Target, a metal-sensing transcriptional repressor from Pseudomonadota: MAQLQDETARTDLLNRLKRAEGQLRGIQRMVETGESCMDIASQMAAVRKALDSAYVRMTVCFMQQEMQQRFGIEGEKATELDTMLDDVQTLLGKVR

Starting design, a 63-residue minibinder: SKEEEEAAYEFLMEVVKPFLRNVFPILPDDGEGEVARKRRAYRREVPFFERALRARLFKFFNS

Folding the sequences together gives this model.
């Protein structure tokens, strides 16, 4: 089973996850201190959106890695692939 | 080549299927009307994505 090999992509994913973890800890404190349900729901929605964005970005990075390896894509064509997969990421956002 | 283009399409669709399935997630508390609405939206949107993906792959492999 393939893993992400690009260190920049792995670091970005870890940073996004660390940020989401902190946001969740903040939501826990809001619940404990009795903050309004509307404020808590707003923060929960922000975390969901951040995790969805991280999931899609990780998936697109994985697609690029596997496409390059499976089809021998290198050089300028790899740059074109990157652009096409950014388009795919945008298309996935529009399906919502 | 056309063989590579089709193989790439099949691979990318396998990768995105879990995401597409979760675009309109059916939740345990959803009522029948909400479930029906989500299923209609899914059937409407996914073919559009599939056609758009095929067009982009065609351009990539034939440029």
């Amino acid at each position: 089973m393939a893993q992400l090999q690009d260190e920049t992509a792995r670091t970005d994913l870890l940073n996004r996850l660390k940020r989401a973890e902190g946001q969740l800890r903040g939501i826990q404190r809001m619940v404990e201190t009795g903050e309004s349900c509307m404020d808590i729901a707003s923060q929960m929605a922000a975390v969901r959106k951040a995790l969805d964005s991280a999931y899609v970005r990780m998936t697109v990075c994985f697609m690029q890695q596997e496409m390059q390896q499976r089809f021998g894509i290198e050089g300028e064509k790899a740059t074109e692939l990157d652009t096409m997969l950014d388009d795919v990421q945008t298309l996935l956002g529009k399906v919502r | 080549s056309k063989e590579e283009e089709e193989a790439a399409y099949e691979f990318l669709m396998e990768v995105v299927k879990p995401f597409l399935r979760n675009v309109f997630p059916i939740l345990p508390d959803d009522g029948e009307g909400e479930v029906a609405r989500k299923r209609r939206a899914y059937r409407r949107e996914v073919p559009f994505f599939e056609r758009a993906l095929r067009a982009r792959l065609f351009k990539f492999f034939n440029s």

The site was a largely helical, nonpolar surface edged with charged residues. Binder helix 1 lay along the target from Y55 to F71 and reached its C-terminal V95 and R96. Helix 2 covered target residues from I73 to V95. All structures and outcomes here were computed, and none was measured in an experiment.

## Step 1

The binder took E4->Q, F49->V and F60->D. E4 had touched target F71, and F49 target V88, L91, L92 and V95. F60 had sat among target I73, K77, E80, L81 and M84.

Together, the replacements were predicted to be strongly detrimental to binding. No reliable complex emerged. Removing two aromatic rings probably cost too much nonpolar contact, though their effects could not be separated.

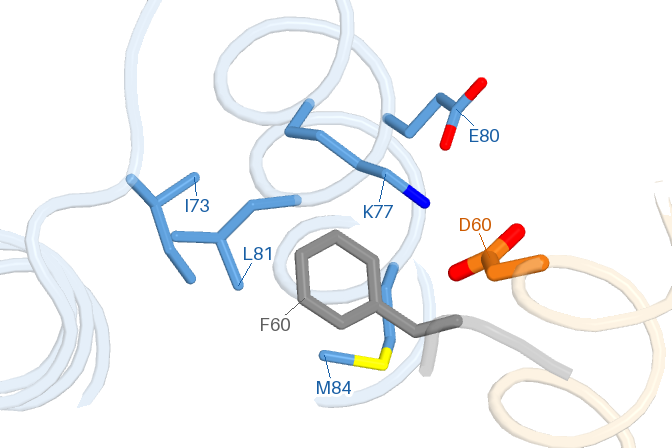
Binder F60->D beside target I73, K77, E80, L81 and M84, with the old side chain gray, the new one orange and target residues blue. These views use one predicted model apiece and draw its polar contacts as dashes; the description keeps to bonds found in a majority of the models.

## Step 2

L57->A shortened a binder side chain resting on target M84, while F60->K put a positive charge where the ring had met target I73, L81 and M84.

The pair was evaluated, and the prediction was highly unfavorable. The binder could not be placed with confidence, plausibly because both replacements withdrew hydrophobic cover from the same patch.

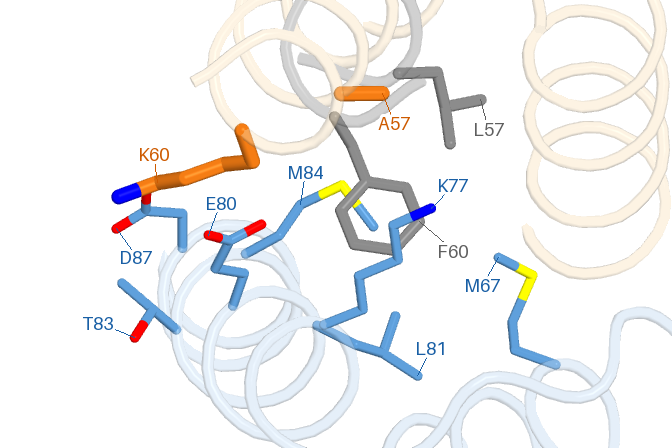
Binder F60->K and L57->A near target M67, K77, E80, L81 and M84.

## Step 3

R56->N replaced a binder arginine that lay against target M84 and L91 and formed a salt bridge with D87.

Computationally, this binder bound less favorably than the starting design. N56 kept only the contact with target M84. Asparagine was probably too short to span this surface, giving up both packing and charge pairing.

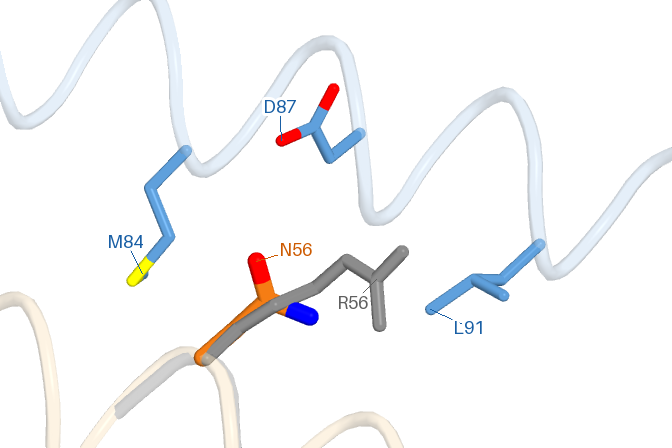
Binder R56->N with target M84, D87 and L91.

## Step 4

A52->E introduced an acid where the binder's alanine had touched target L91.

Under this variant, interaction with the target was expected to be about unchanged, and the starting design was kept. E52 still met target L91, perhaps using its methylene groups while the charge stayed in solvent.

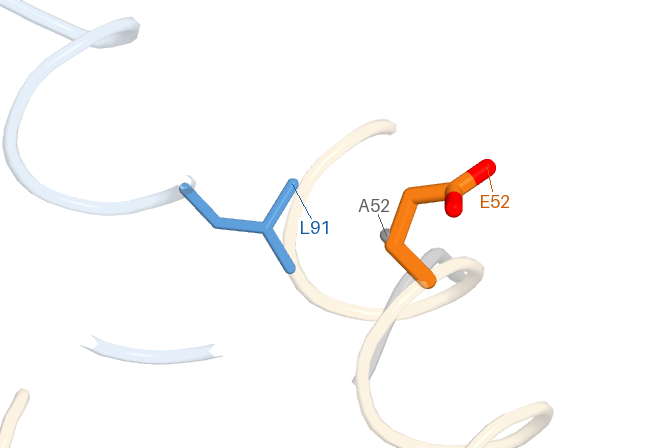
Binder A52->E next to target L91.

## Step 5

A7->L enlarged a binder residue touching target F71, and F60->R replaced the ring lodged by target I73, L81 and M84.

The result was likely a much poorer binder than the starting design, and it had no dependable pose. Arginine offered bulk, but its charge presumably suited those nonpolar neighbors badly. The contribution of L7 remained unknown.

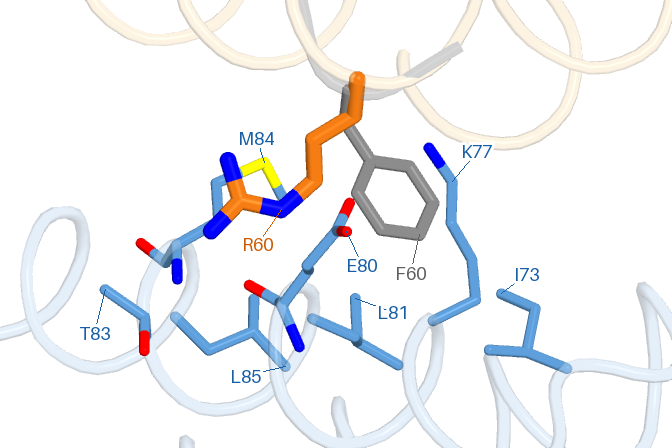
Binder F60->R, laid onto the earlier design's pose, among target I73, K77, E80, L81 and M84.

## Step 6

L53->P and F60->N both fell in binder helix 2. L53 had only grazed target V88, whereas F60 had occupied the patch around target L81.

The combination was predicted to be very damaging to binding. No convincing arrangement of the chains was found. Proline may have disrupted the helix, and a small polar amide was an unlikely substitute for phenylalanine.

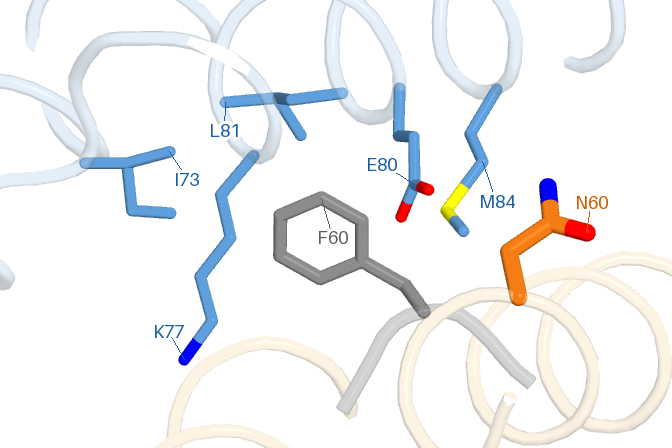
Binder F60->N with target I73, K77, E80, L81 and M84.

## Step 7

F11->H changed a binder ring that lay against target E66, M67 and R70.

On evaluation, the predicted effect on binding was favorable, and this became the best design so far. H11 hydrogen-bonded to target E66 and R70, suggesting that a polar ring suited this charged rim. Contacts also shifted elsewhere: the backbone of binder P18 bonded to target Y55, while binder A7 eased away from target F71.

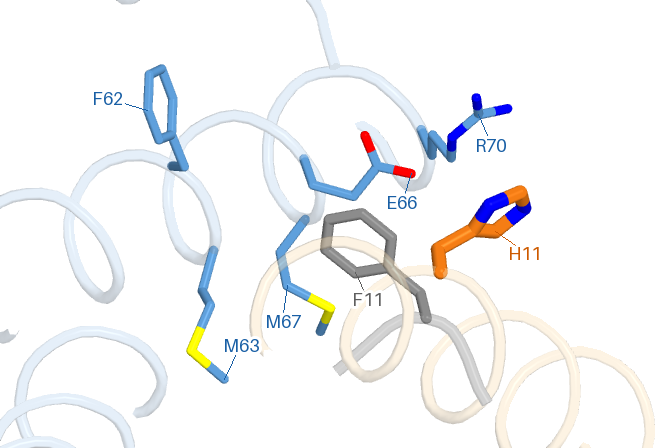
Binder F11->H near target F62, M63, E66, M67 and R70.

## Step 8

A7->E and P18->E were made on the H11 design. Binder A7 had brushed target F71, and P18 had made the backbone hydrogen bond to target Y55.

In the computation, the variant bound far less favorably than the best design so far. E7 formed a salt bridge with target R70 and touched F71, but binder H11 lost its bond to that arginine. E18 met target M1 instead of Y55. Competition for the arginine, or a changed helix shape without proline, may have outweighed the new charge pair.

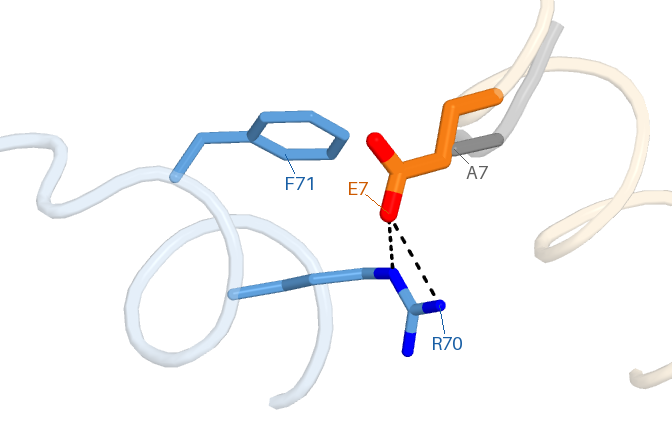
Binder A7->E beside target R70 and F71.

## Step 9

The binder received E45->Y and A55->L. E45 had been in marginal contact with target V95, and A55 had no consistent partner.

Binding was expected to be essentially unaffected, so neither replacement was kept. Y45 lay on target V95 and hydrogen-bonded to the backbone of L91, while binder L55 stayed off the interface. Binder N22 lost its bond to target Y55, possibly offsetting the gains.

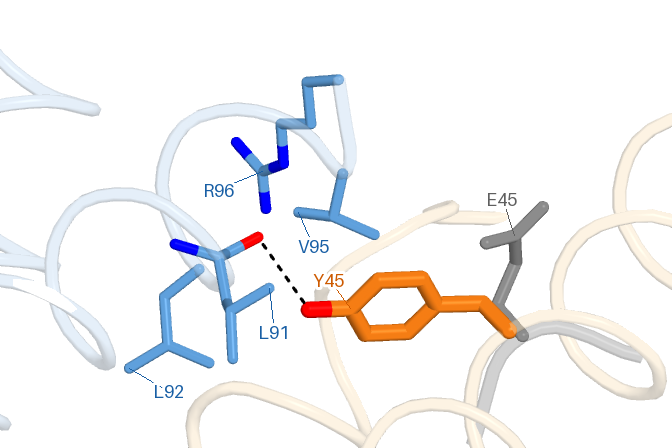
Binder E45->Y near target L91, L92, V95 and R96.

## Step 10

Y9->F and G33->E accompanied the reversal H11->F. Binder Y9 and G33 had made no lasting target contact, and H11 had bonded to target E66 and R70.

This was likely a far better binder than the best design so far, and all three replacements were carried forward. F11 touched target F62, E66, M67 and R70, and binder L20 and F24 gained contact with target V95. F9 and E33 remained outside the interface.

Since histidine had beaten phenylalanine when changed alone, the reversal was not a sufficient explanation. Glutamate favors helices more than glycine does, so E33 may have steadied helix 2, but no variant isolated it.

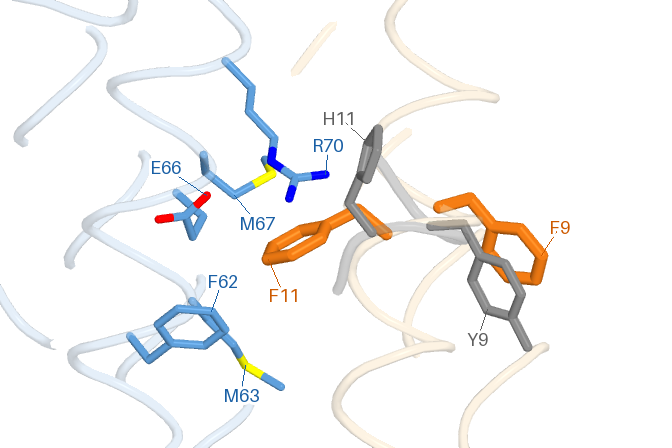
Binder H11->F and Y9->F, with target F62, M63, E66, M67 and R70.

## Step 11

A8->L enlarged a binder residue whose methyl group met target M67 and F71.

Applied to this binder, it was predicted to be severely detrimental to binding. The model gave no trustworthy pose. Alanine probably allowed a close approach between helices that leucine hindered.

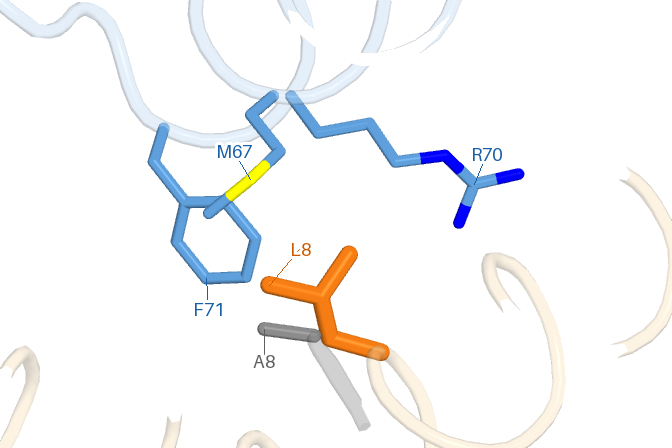
Binder A8->L facing target M67, R70 and F71.

## Step 12

F19->L was paired with E45->D. Binder F19 had contacted target Y55, V56, T59 and L92, and E45 had rested on target V95.

The computed call on binding was strongly unfavorable. L19 kept the same partners, but D45 hardly reached target V95, and binder L20 and F24 lost it. The smaller side chains may have loosened packing around the target's tail, although neither could be blamed alone.

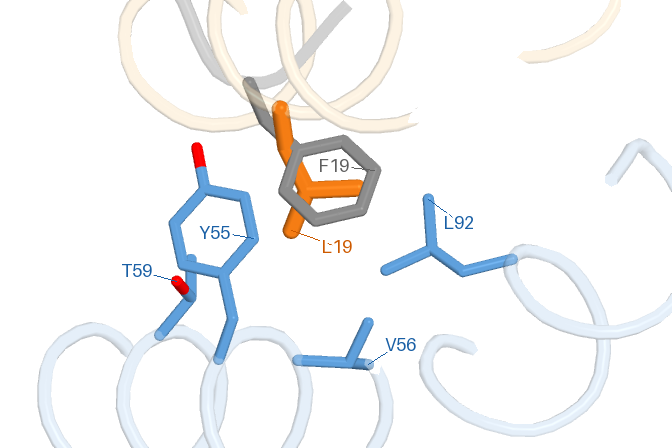
Binder F19->L among target Y55, V56, T59 and L92.

## Step 13

L12->S put a small polar residue where the binder's leucine had pressed against target M63 and M67.

As modelled, the variant bound much less favorably than the best design so far. S12 only skimmed the methionines, and binder A8 also lost target M67. Those flexible, nonpolar side chains apparently needed a substantial hydrophobic partner.

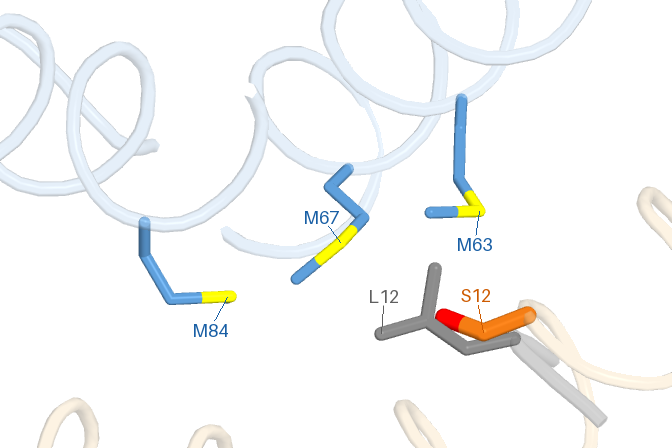
Binder L12->S with target M63, M67 and M84.

## Step 14

V23->S, E45->K and F48->L were made together in the binder. V23 had touched target V95 and R96, E45 target V95, and F48 target L91.

Under this variant, interaction was predicted to be heavily disfavored. K45 hydrogen-bonded to the target backbone at V95 and R96, but S23 kept only target R96 and L48 left the interface. Binder N22 also lost target Y55. The new polar bonds seemingly could not repay the lost packing.

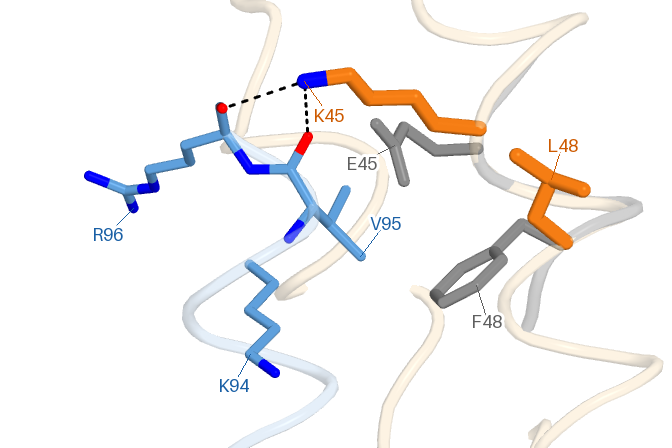
Binder E45->K and F48->L near target K94, V95 and R96, with the old binder laid onto the new pose.

## Step 15

F60->R and S63->E altered the binder's C-terminal end. F60 had nestled by target I73, L81 and M84, and S63 had hydrogen-bonded to target K77.

The variant was likely a far poorer binder than the best design so far, and its placement was uncertain. Every polar or charged substitute for F60 had fared this way, which implicated loss of the ring, though each had come with other replacements.

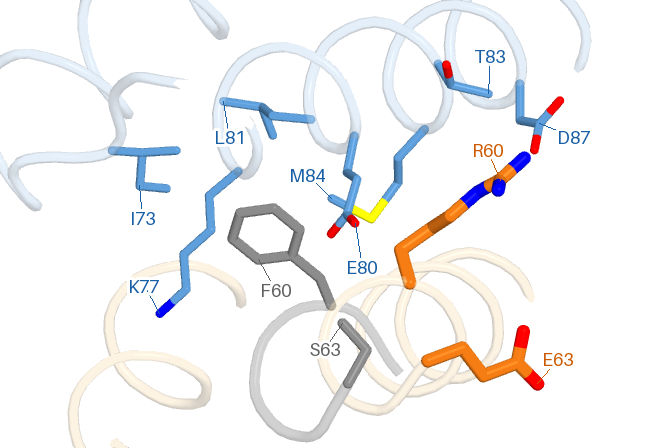
Binder F60->R and S63->E near target I73, K77, E80, L81 and M84.

## Step 16

E4->K and E45->Y replaced binder glutamates that had touched target F71 and V95, respectively.

The pair was predicted to be beneficial for binding, and both were carried forward. K4 and Y45 retained those contacts, and Y45 added a hydrogen bond to the backbone of target R96. That bond may have helped, as may the charge reversal at binder position 4. E45->Y had been part of a neutral pair in step 9, so the credit stayed unresolved.

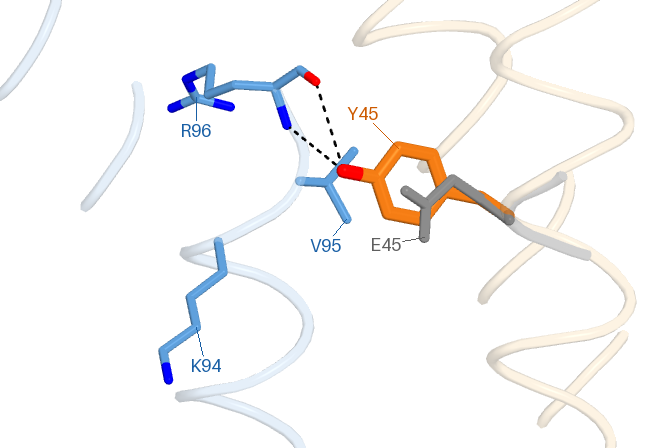
Binder E45->Y beside target K94, V95 and R96.

## Step 17

The binder took K4->L, Y45->F and A52->Y. K4 had touched target F71, Y45 had engaged target V95 and R96, and A52 had scarcely reached target L91.

Evaluation gave a very unfavorable prediction for binding. L4 kept target F71, F45 met target L92 and V95, and Y52 lay on target L91. The bond to target R96 was gone, and binder L53 lost target V88. The missing hydroxyl or the added bulk at position 52 could have shifted helix 2.

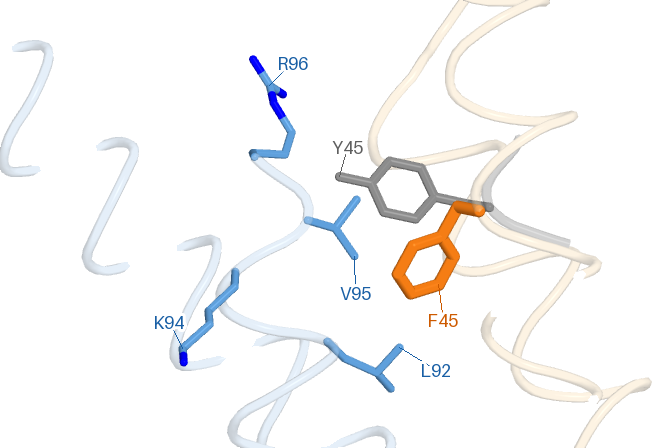
Binder Y45->F with target L92, K94, V95 and R96.

## Step 18

A8->L, F11->I and F49->V spanned both binder helices. A8 had met target M67 and F71; F11, target F62, E66, M67 and R70; and F49, target L91, L92 and V95.

Computationally, this binder bound far less well than the best design so far. L8 kept its partners, but I11 reached only target E66 and R70, and V49 only target L92. The shorter branched residues probably left hydrophobic surface uncovered, and L8 had already been costly alone.

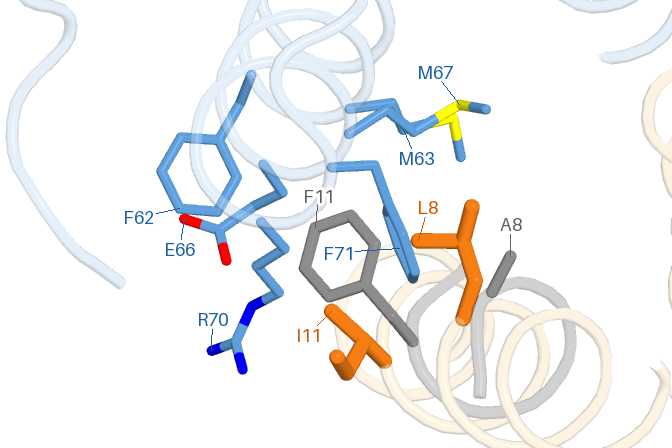
Binder F11->I and A8->L near target F62, E66, M67, R70 and F71.

## Step 19

L53->Y came with R56->M. Binder L53 had touched target V88, and R56 had lain on target M84 while forming a salt bridge with D87.

Interaction with the target was expected to be about the same, and the variant was not adopted. Y53 kept target V88, and M56 contacted target M84, D87 and V88. Set beside step 3, this suggested that a long side chain could make up for the salt bridge, although Y53 may also have compensated.

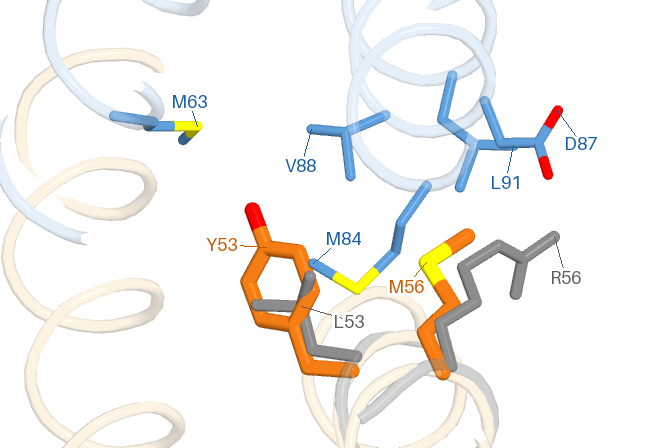
Binder R56->M and L53->Y with target M63, M84, D87, V88 and L91.

## The resulting design

The best design overall came from step 16: SKEKEEAAFEFLMEVVKPFLRNVFPILPDDGEEEVARKRRAYRRYVPFFERALRARLFKFFNS

It carried E4->K, Y9->F, G33->E and E45->Y. It was predicted to bind far better than the start, with a confidently modelled interface.

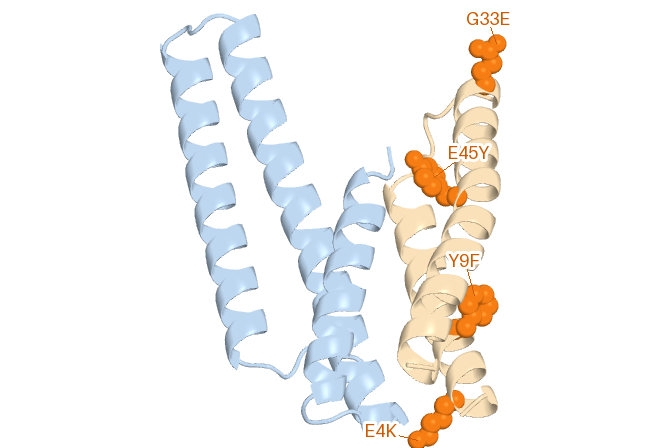
The whole final complex, with the target pale blue, the binder pale orange and side chains that differ from the start as orange spheres.

The predictions favored a hydrophobic face across both binder helices. On helix 1, that meant a small A8 against target M67 and F71, a larger nonpolar L12 against target M63 and M67, and probably an aromatic F19 by target Y55 and L92. Binder position 11 suited a ring beside target E66 and R70: histidine won the direct comparison, while phenylalanine served in the best design.

On helix 2, the evidence came mostly from combined replacements. It favored F49 against target L91, L92 and V95, F60 among target I73, L81 and M84, a long side chain at binder position 56, and Y45 within bonding reach of the target's C-terminal backbone. Binder position 52 tolerated glutamate. The predictions argued against polar residues at binder positions 12 and 60, bulk at 8, proline within helix 2, and trading nonpolar packing for extra hydrogen bonds.